# Reading a minibinder interface on a Tox-PL-2 domain

An isoleucine sits on a loop of the target, offering both a greasy side chain to pack against and a backbone open to hydrogen bonding. It belongs to a Tox-PL-2 domain-containing protein from Capnocytophaga, met here by two helices of a 70-residue minibinder. All structures and binding outcomes below come from computational prediction, and none is measured.

Target sequence, possibly one domain of the protein: MFDSNIQVDVFGLDCNTIEKVRELVDKIPDEDKAIFKCKDFAEKLKSLMKEAGITGKHIQIQNVIAPNIISKKNGIIGKNKFHEAIEIDSIVFDNLETKGVKLDNWLDDIDFHFNNKYKTQYINILEW

Starting binder: SMTKAEKLAQIAQQMLDLLDEMKARFERADEKYGSPVLLQREIDAVLADFQARLKALNAELMEVEKWPDN

In silico complex, binder last:
Amino acid sequence: MFDSNIQVDVFGLDCNTIEKVRELVDKIPDEDKAIFKCKDFAEKLKSLMKEAGITGKHIQIQNVIAPNIISKKNGIIGKNKFHEAIEIDSIVFDNLETKGVKLDNWLDDIDFHFNNKYKTQYINILEW
Amino acid sequence: SMTKAEKLAQIAQQMLDLLDEMKARFERADEKYGSPVLLQREIDAVLADFQARLKALNAELMEVEKWPDN
């Protein structure tokens, strides 16, 4: 049950919004939080956020030399060239990081900056 | 014999090791070539070599995913 009397503090707005996104993630079935379900997870979270009036960014990491996306934490997390996630206020939610992680840490986990420097990975971002 | 989970972890480690090898080759190329054209040519050669090797590991991964979970 959502309390419509929740007071929004300007200095705490991003905290309140992140907790609301976590509540939306809880509505996503566990099957869409499984390994290799990044697109299904991202699309469902984006849809829930749109219904709640919350804007964000749909991130897509693309490997251009092989179909795999490799995570230091989780191993092989993509096998069709892409890994997808939702970002809001520099916090990233994906099928494996369902409580959110800082964008910089998410990118470090897949070694994005090194891979982008050598043109083996790219990032696409669609805002809504 | 290995479980599905153990084999998937082994393949993931093999991919990580291969990517570390690629990174070392990129870094050495970066130190060796001052010309952007020559550097990019070496990078492209490294990518071509590793693309085939990564695709082979991915094919093995897709086969292992058909294994039973125990």

Each step alters the working design, meaning the best so far, and is judged against it.

## The target's Ile65 and Ile76 loops

Problem 1: Binder Gln51, on helix 2, rests against target Ile65 and hydrogen-bonds to its backbone. What does Gln51 to Tyr do?

Solution: It is predicted to diminish binding, so Gln51 stays. The variant has no reliable pose, but a rigid ring may fit poorly beside this loop.

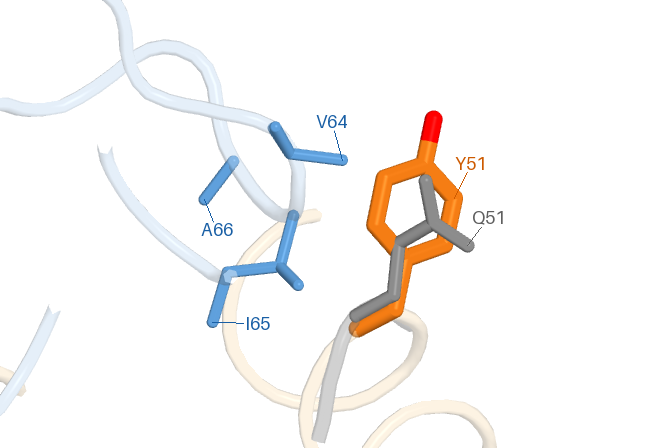
Gln51 to Tyr near target Val64, Ile65 and Ala66, with the old side chain gray, the new one orange and target residues blue. The close-ups each come from a single predicted structure, whose polar contacts are dashed; a bond that most other predictions lack is treated as absent in the text.

Problem 2: Farther along helix 2, Leu61 touches target Ile76. How does Leu61 to Phe fare?

Solution: It scores above the working design and is carried forward. Phe61 keeps Ile76 and also reaches target Phe36 and Lys79, probably because its broad ring spans nonpolar surface that leucine cannot.

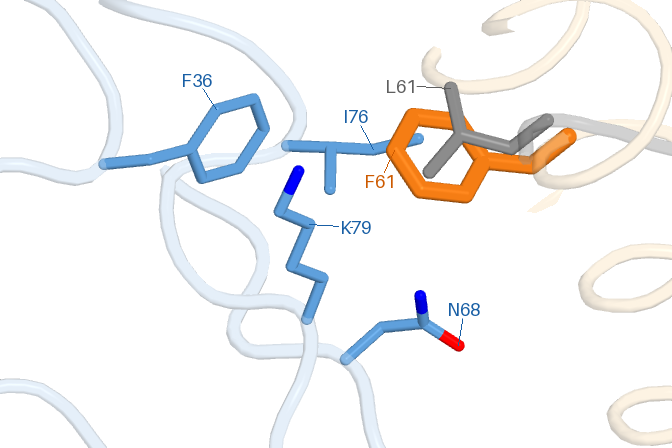
Leu61 to Phe among target Phe36, Asn68, Ile76 and Lys79.

Problem 3: Ala12, on binder helix 1, lies against target Gly75 and Ile76, while Gln51 still holds target Ile65. What follows from Ala12 to Ile with Gln51 to Leu?

Solution: The pair scores far below the working design and is dropped. No dependable pose emerges. Crowding at 12 or lost polarity at 51 could contribute, but this step cannot separate them.

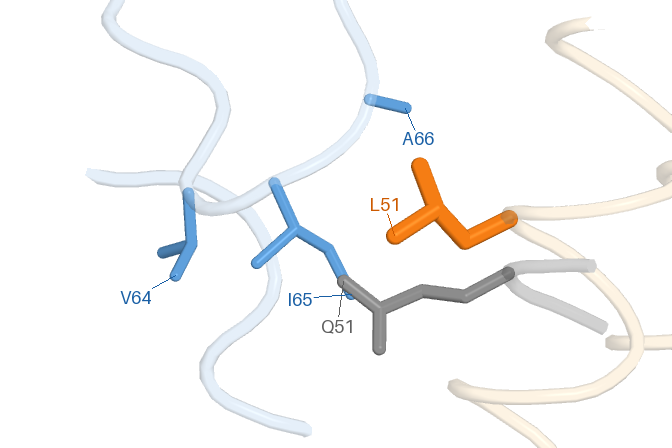
Gln51 to Leu beside target Val64, Ile65 and Ala66.

Problem 4: What about Ala12 to Val alone, at the same contact with target Gly75 and Ile76?

Solution: It is predicted to diminish binding sharply, and alanine remains. The pose is uncertain. Glycine lets a helix come very close, which likely leaves no room for a branched side chain.

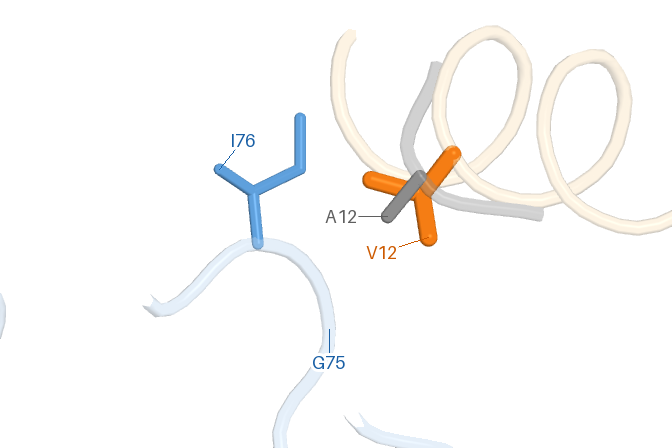
Ala12 to Val opposite target Gly75 and Ile76.

## The edges of the interface

Problem 5: Leu47, on binder helix 2, leans on target Ile65. What happens with Leu47 to Lys?

Solution: This substitution is predicted to boost binding and joins the working design. Lys47 hydrogen-bonds to the backbone of target Tyr118 and Lys119 and lies along Lys119 and Thr120. Binder Phe26 also gains Thr120, while Gln51 loses its backbone hydrogen bond. Lysine probably suits the spot because its long stem can pack while its amine reaches carbonyl oxygens.

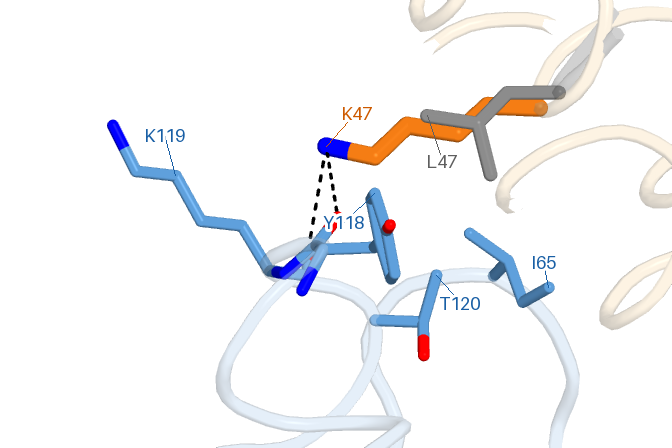
Leu47 to Lys with target Ile65, Tyr118, Lys119 and Thr120.

Problem 6: Binder Glu27 touches target Phe114, and binder Glu65 forms a salt bridge with target Lys79. How do Glu27 to Leu and Glu65 to His fare together?

Solution: They score below the working design, so both glutamates stay. Leu27 still meets Phe114, while His65 trades the salt bridge for contact with target Phe36. The lost charge pair is a plausible cause, though either substitution could contribute.

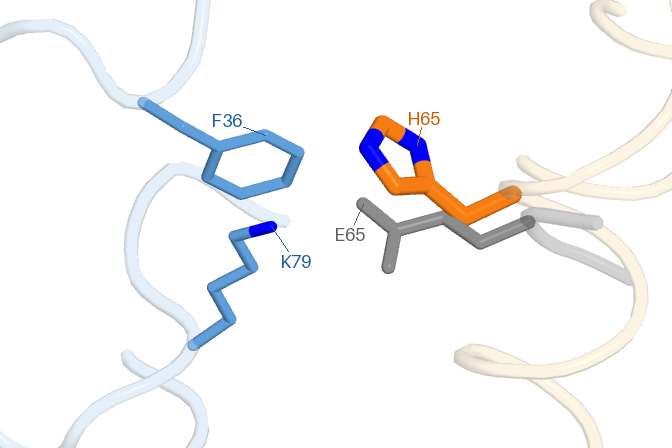
Glu65 to His near target Phe36 and Lys79.

Problem 7: Lys55, on binder helix 2, has no lasting contact with the target. What comes of Lys55 to Asn?

Solution: It scores about level with the working design and is not adopted. Asn55 only grazes target Ile65, Ala66 and Pro67, apparently too lightly to matter.

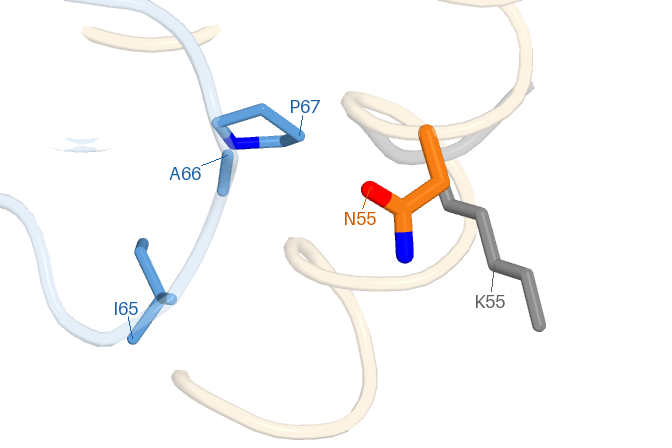
Lys55 to Asn beside target Ile65, Ala66 and Pro67.

## Around target Phe36 and Lys79

Problem 8: Binder Glu65 still pairs with target Lys79. What is the effect of Glu65 to Arg?

Solution: The variant falls far below the working design and is set aside. Arg65 rests on target Phe36, with the salt bridge gone. Binder Met62 picks up Lys79, but Phe61 loses it, and Ala12 loses target Gly75. Together with the histidine variant, this suggests that Lys79 favors a negative partner.

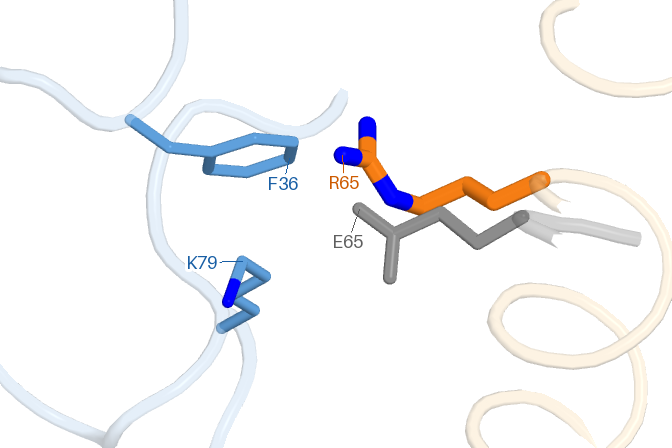
Glu65 to Arg near target Phe36 and Lys79.

Problem 9: Binder Phe61 nestles among target Phe36, Ile76 and Lys79. Phe61 to Tyr adds a hydroxyl; with what result?

Solution: It is predicted to diminish binding greatly, so Phe61 stays. Tyr61 keeps only Ile76. Elsewhere, binder Ala12 leaves target Gly75, Met15 leaves target Ile70, and Lys47 loses its hydrogen bond to target Tyr118. The hydroxyl may lack room or a partner, shifting the whole binder.

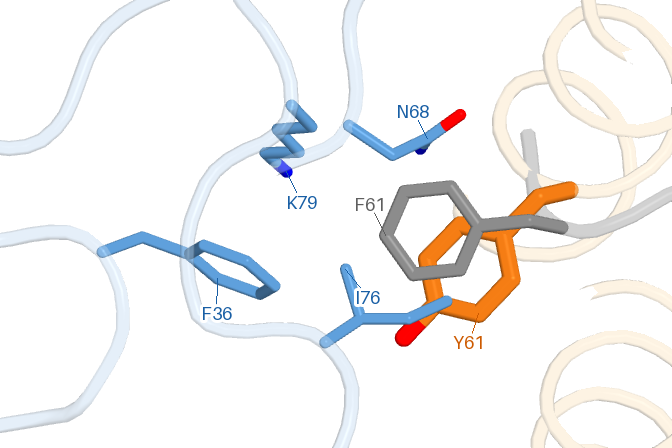
Phe61 to Tyr among target Phe36, Asn68, Ile76 and Lys79.

Problem 10: How does Phe61 to Asp do among those same target neighbors?

Solution: It scores far below the working design and is discarded. The binder cannot be placed with confidence. A short, charged side chain presumably cannot replace the ring's nonpolar packing, even with target Lys79 nearby.

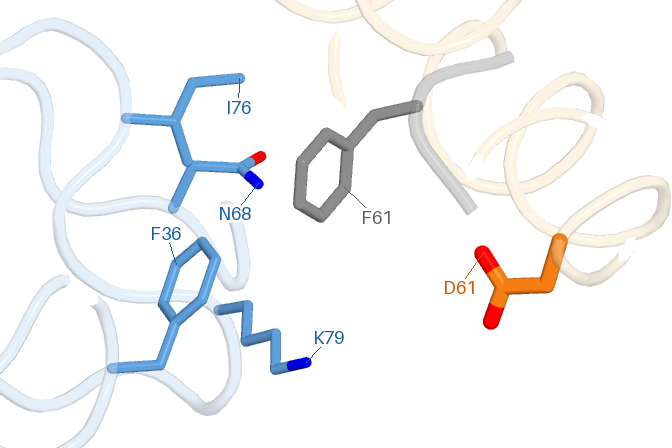
Phe61 to Asp, laid onto the earlier design's pose, with target Phe36, Asn68, Ile76 and Lys79.

## Along the binder's two helices

Problem 11: Phe50, on helix 2, makes no consistent contact with the target. What does Phe50 to Ile bring?

Solution: It is predicted to boost binding and is kept. Ile50 now meets target Ile65, although Lys47 lets go of target Lys119 and binder Asn58 leaves target Pro67. A snug fit between the isoleucines may outweigh those losses.

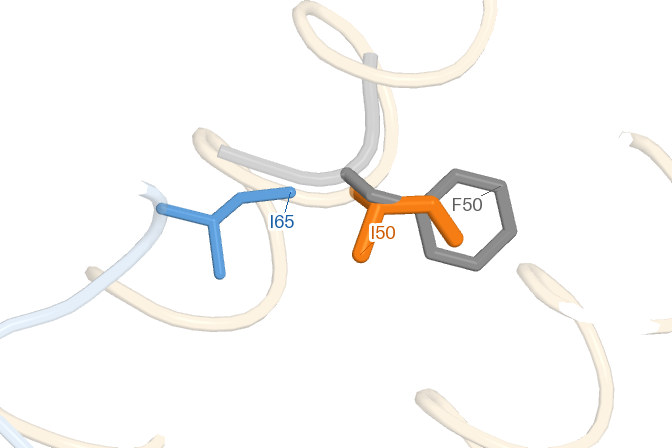
Phe50 to Ile beside target Ile65.

Problem 12: Met15, on helix 1, lies across target Asn68, Ile70 and Ile76. Where does Met15 to Arg rank?

Solution: It scores far below the working design, which keeps methionine. No trustworthy pose results, but burying a charge between the target's isoleucines is likely to be costly.

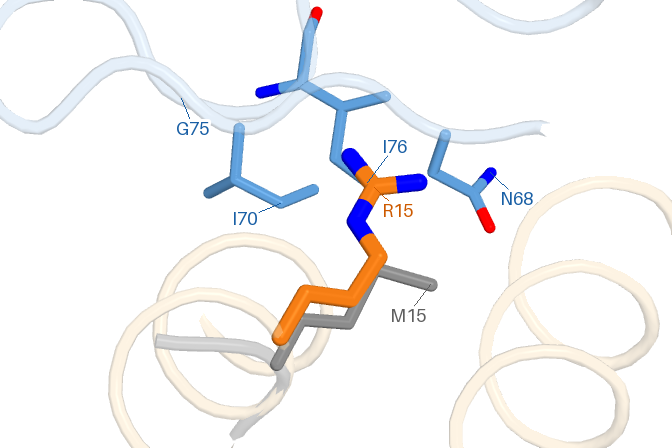
Met15 to Arg, laid onto the earlier design's pose, with target Asn68, Ile70, Gly75 and Ile76.

Problem 13: Binder Phe61 continues to touch target Phe36, Ile76 and Lys79. What happens with Phe61 to Ile?

Solution: The substitution is predicted to diminish binding steeply and is dropped. Ile61 merely brushes target Asn68 and Ile76. Being nonpolar seems insufficient here without the ring's reach and shape.

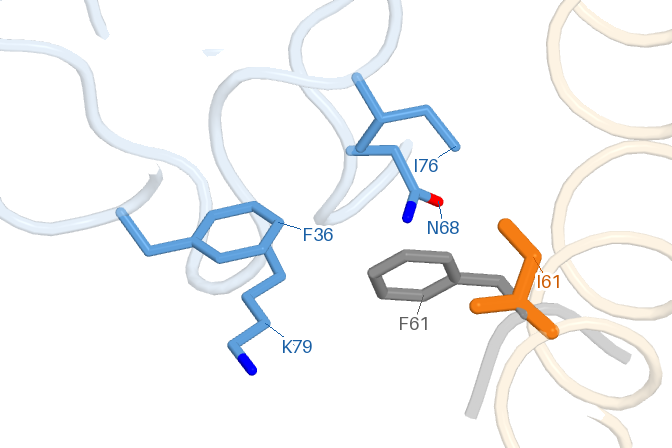
Phe61 to Ile among target Phe36, Asn68, Ile76 and Lys79.

Problem 14: In the working design, Met22 on helix 1 touches target Thr120. How does Met22 to Val compare?

Solution: Valine scores far below methionine, which stays. Val22 has no stable target contact, probably because it is too short, although binder Asn58 regains target Pro67.

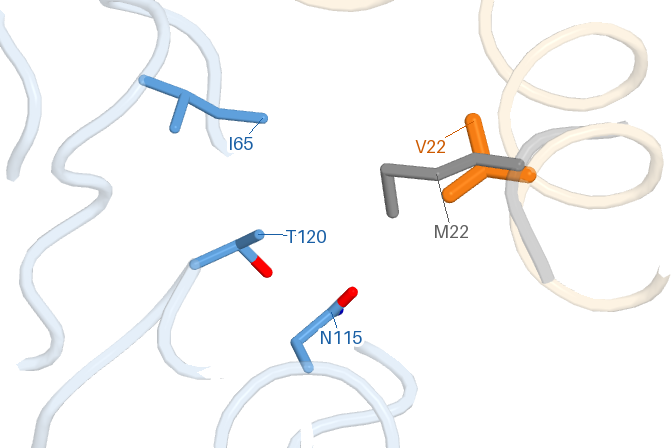
Met22 to Val near target Ile65, Asn115 and Thr120.

Problem 15: Binder Ile50 sits against target Ile65. What follows from Ile50 to Glu?

Solution: It is predicted to diminish binding markedly, so Ile50 is retained. Glu50 loses touch with the target, likely because a carboxylate pairs poorly with isoleucine. Gln51 recovers its hydrogen bond to the target backbone and Asn58 returns to target Pro67, evidently without compensating.

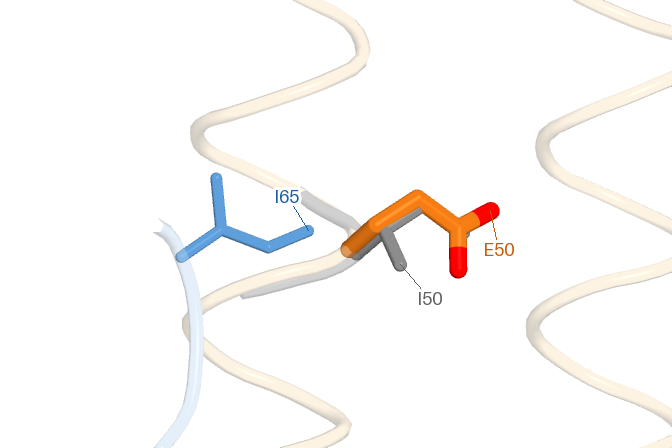
Ile50 to Glu beside target Ile65.

Problem 16: Leu54, on helix 2, covers target Ile65 and Ala66. What does Leu54 to Tyr do?

Solution: This variant scores far below the working design, and leucine remains. Its pose is unresolved; the larger, polar-tipped ring may crowd the loop.

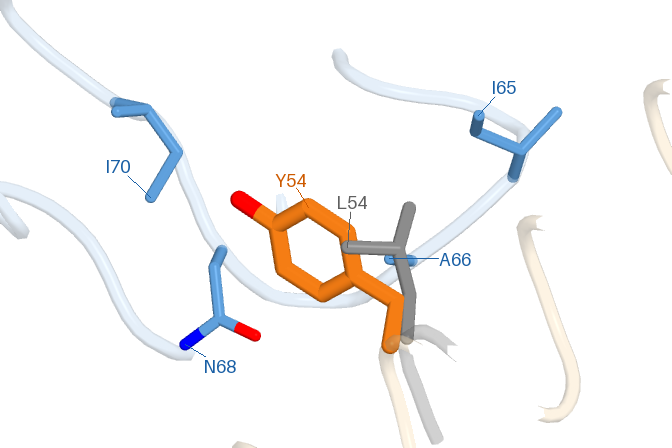
Leu54 to Tyr with target Ile65, Ala66, Asn68 and Ile70.

Problem 17: Neither binder Leu8 nor Lys55 keeps steady contact with the target. How does Leu8 to Ile fare alongside Lys55 to Asn?

Solution: The pair is predicted to boost binding, and both are carried forward. Ile8 skims target Ile76, and Asn55 skims target Ala66 and Pro67, contacts too faint to explain the gain. Asn55 alone makes little difference in step 7, which hints at Ile8, but that substitution is never tested by itself.

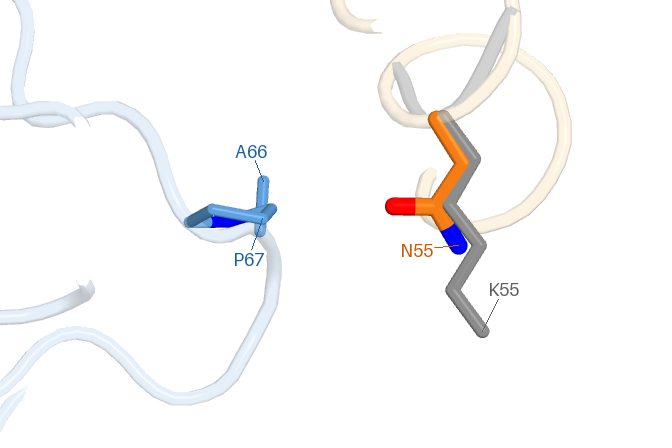
Lys55 to Asn beside target Ala66 and Pro67.

## The whole interface

The best design combines Leu8 to Ile, Leu47 to Lys, Phe50 to Ile, Lys55 to Asn and Leu61 to Phe. It scores far above the start, and its interface is predicted with confidence.

Final binder: SMTKAEKIAQIAQQMLDLLDEMKARFERADEKYGSPVLLQREIDAVKADIQARLNALNAEFMEVEKWPDN

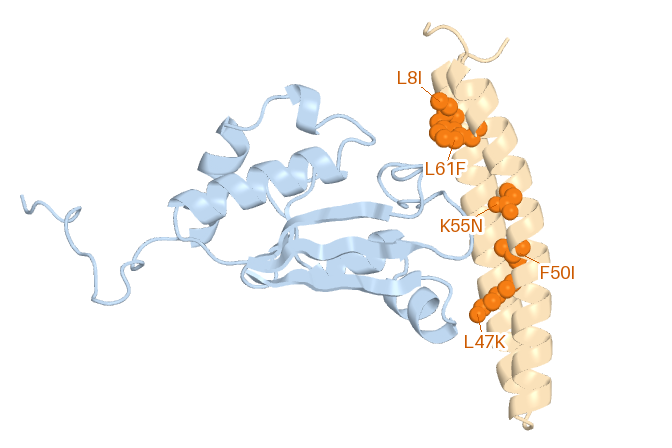
The final complex, with the target pale blue, the binder pale orange and side chains that differ from the start as orange spheres.

The predictions favor a closely fitted nonpolar face. On binder helix 1, that means tiny Ala12 against target Gly75 and Ile76, uncharged Met15 across target Ile70 and Ile76, and long Met22 reaching target Ile65 and Thr120. On helix 2, aliphatic Ile50 and Leu54 join Gln51 around target Ile65, while Phe61 spans target Phe36, Ile76 and Lys79. Binder Phe26 also meets target Phe114 and Tyr118, though no step tests it.

Toward the edges, the predictions favor matched polar partners: Lys47 donating a hydrogen bond to the backbone of target Tyr118, and acidic Glu65 facing target Lys79. In the binder, they disfavor added bulk at 12, tyrosine at 51 or 54, arginine at 15 or 65, glutamate at 50, a shortened side chain at 22, and every tested alternative to phenylalanine at 61.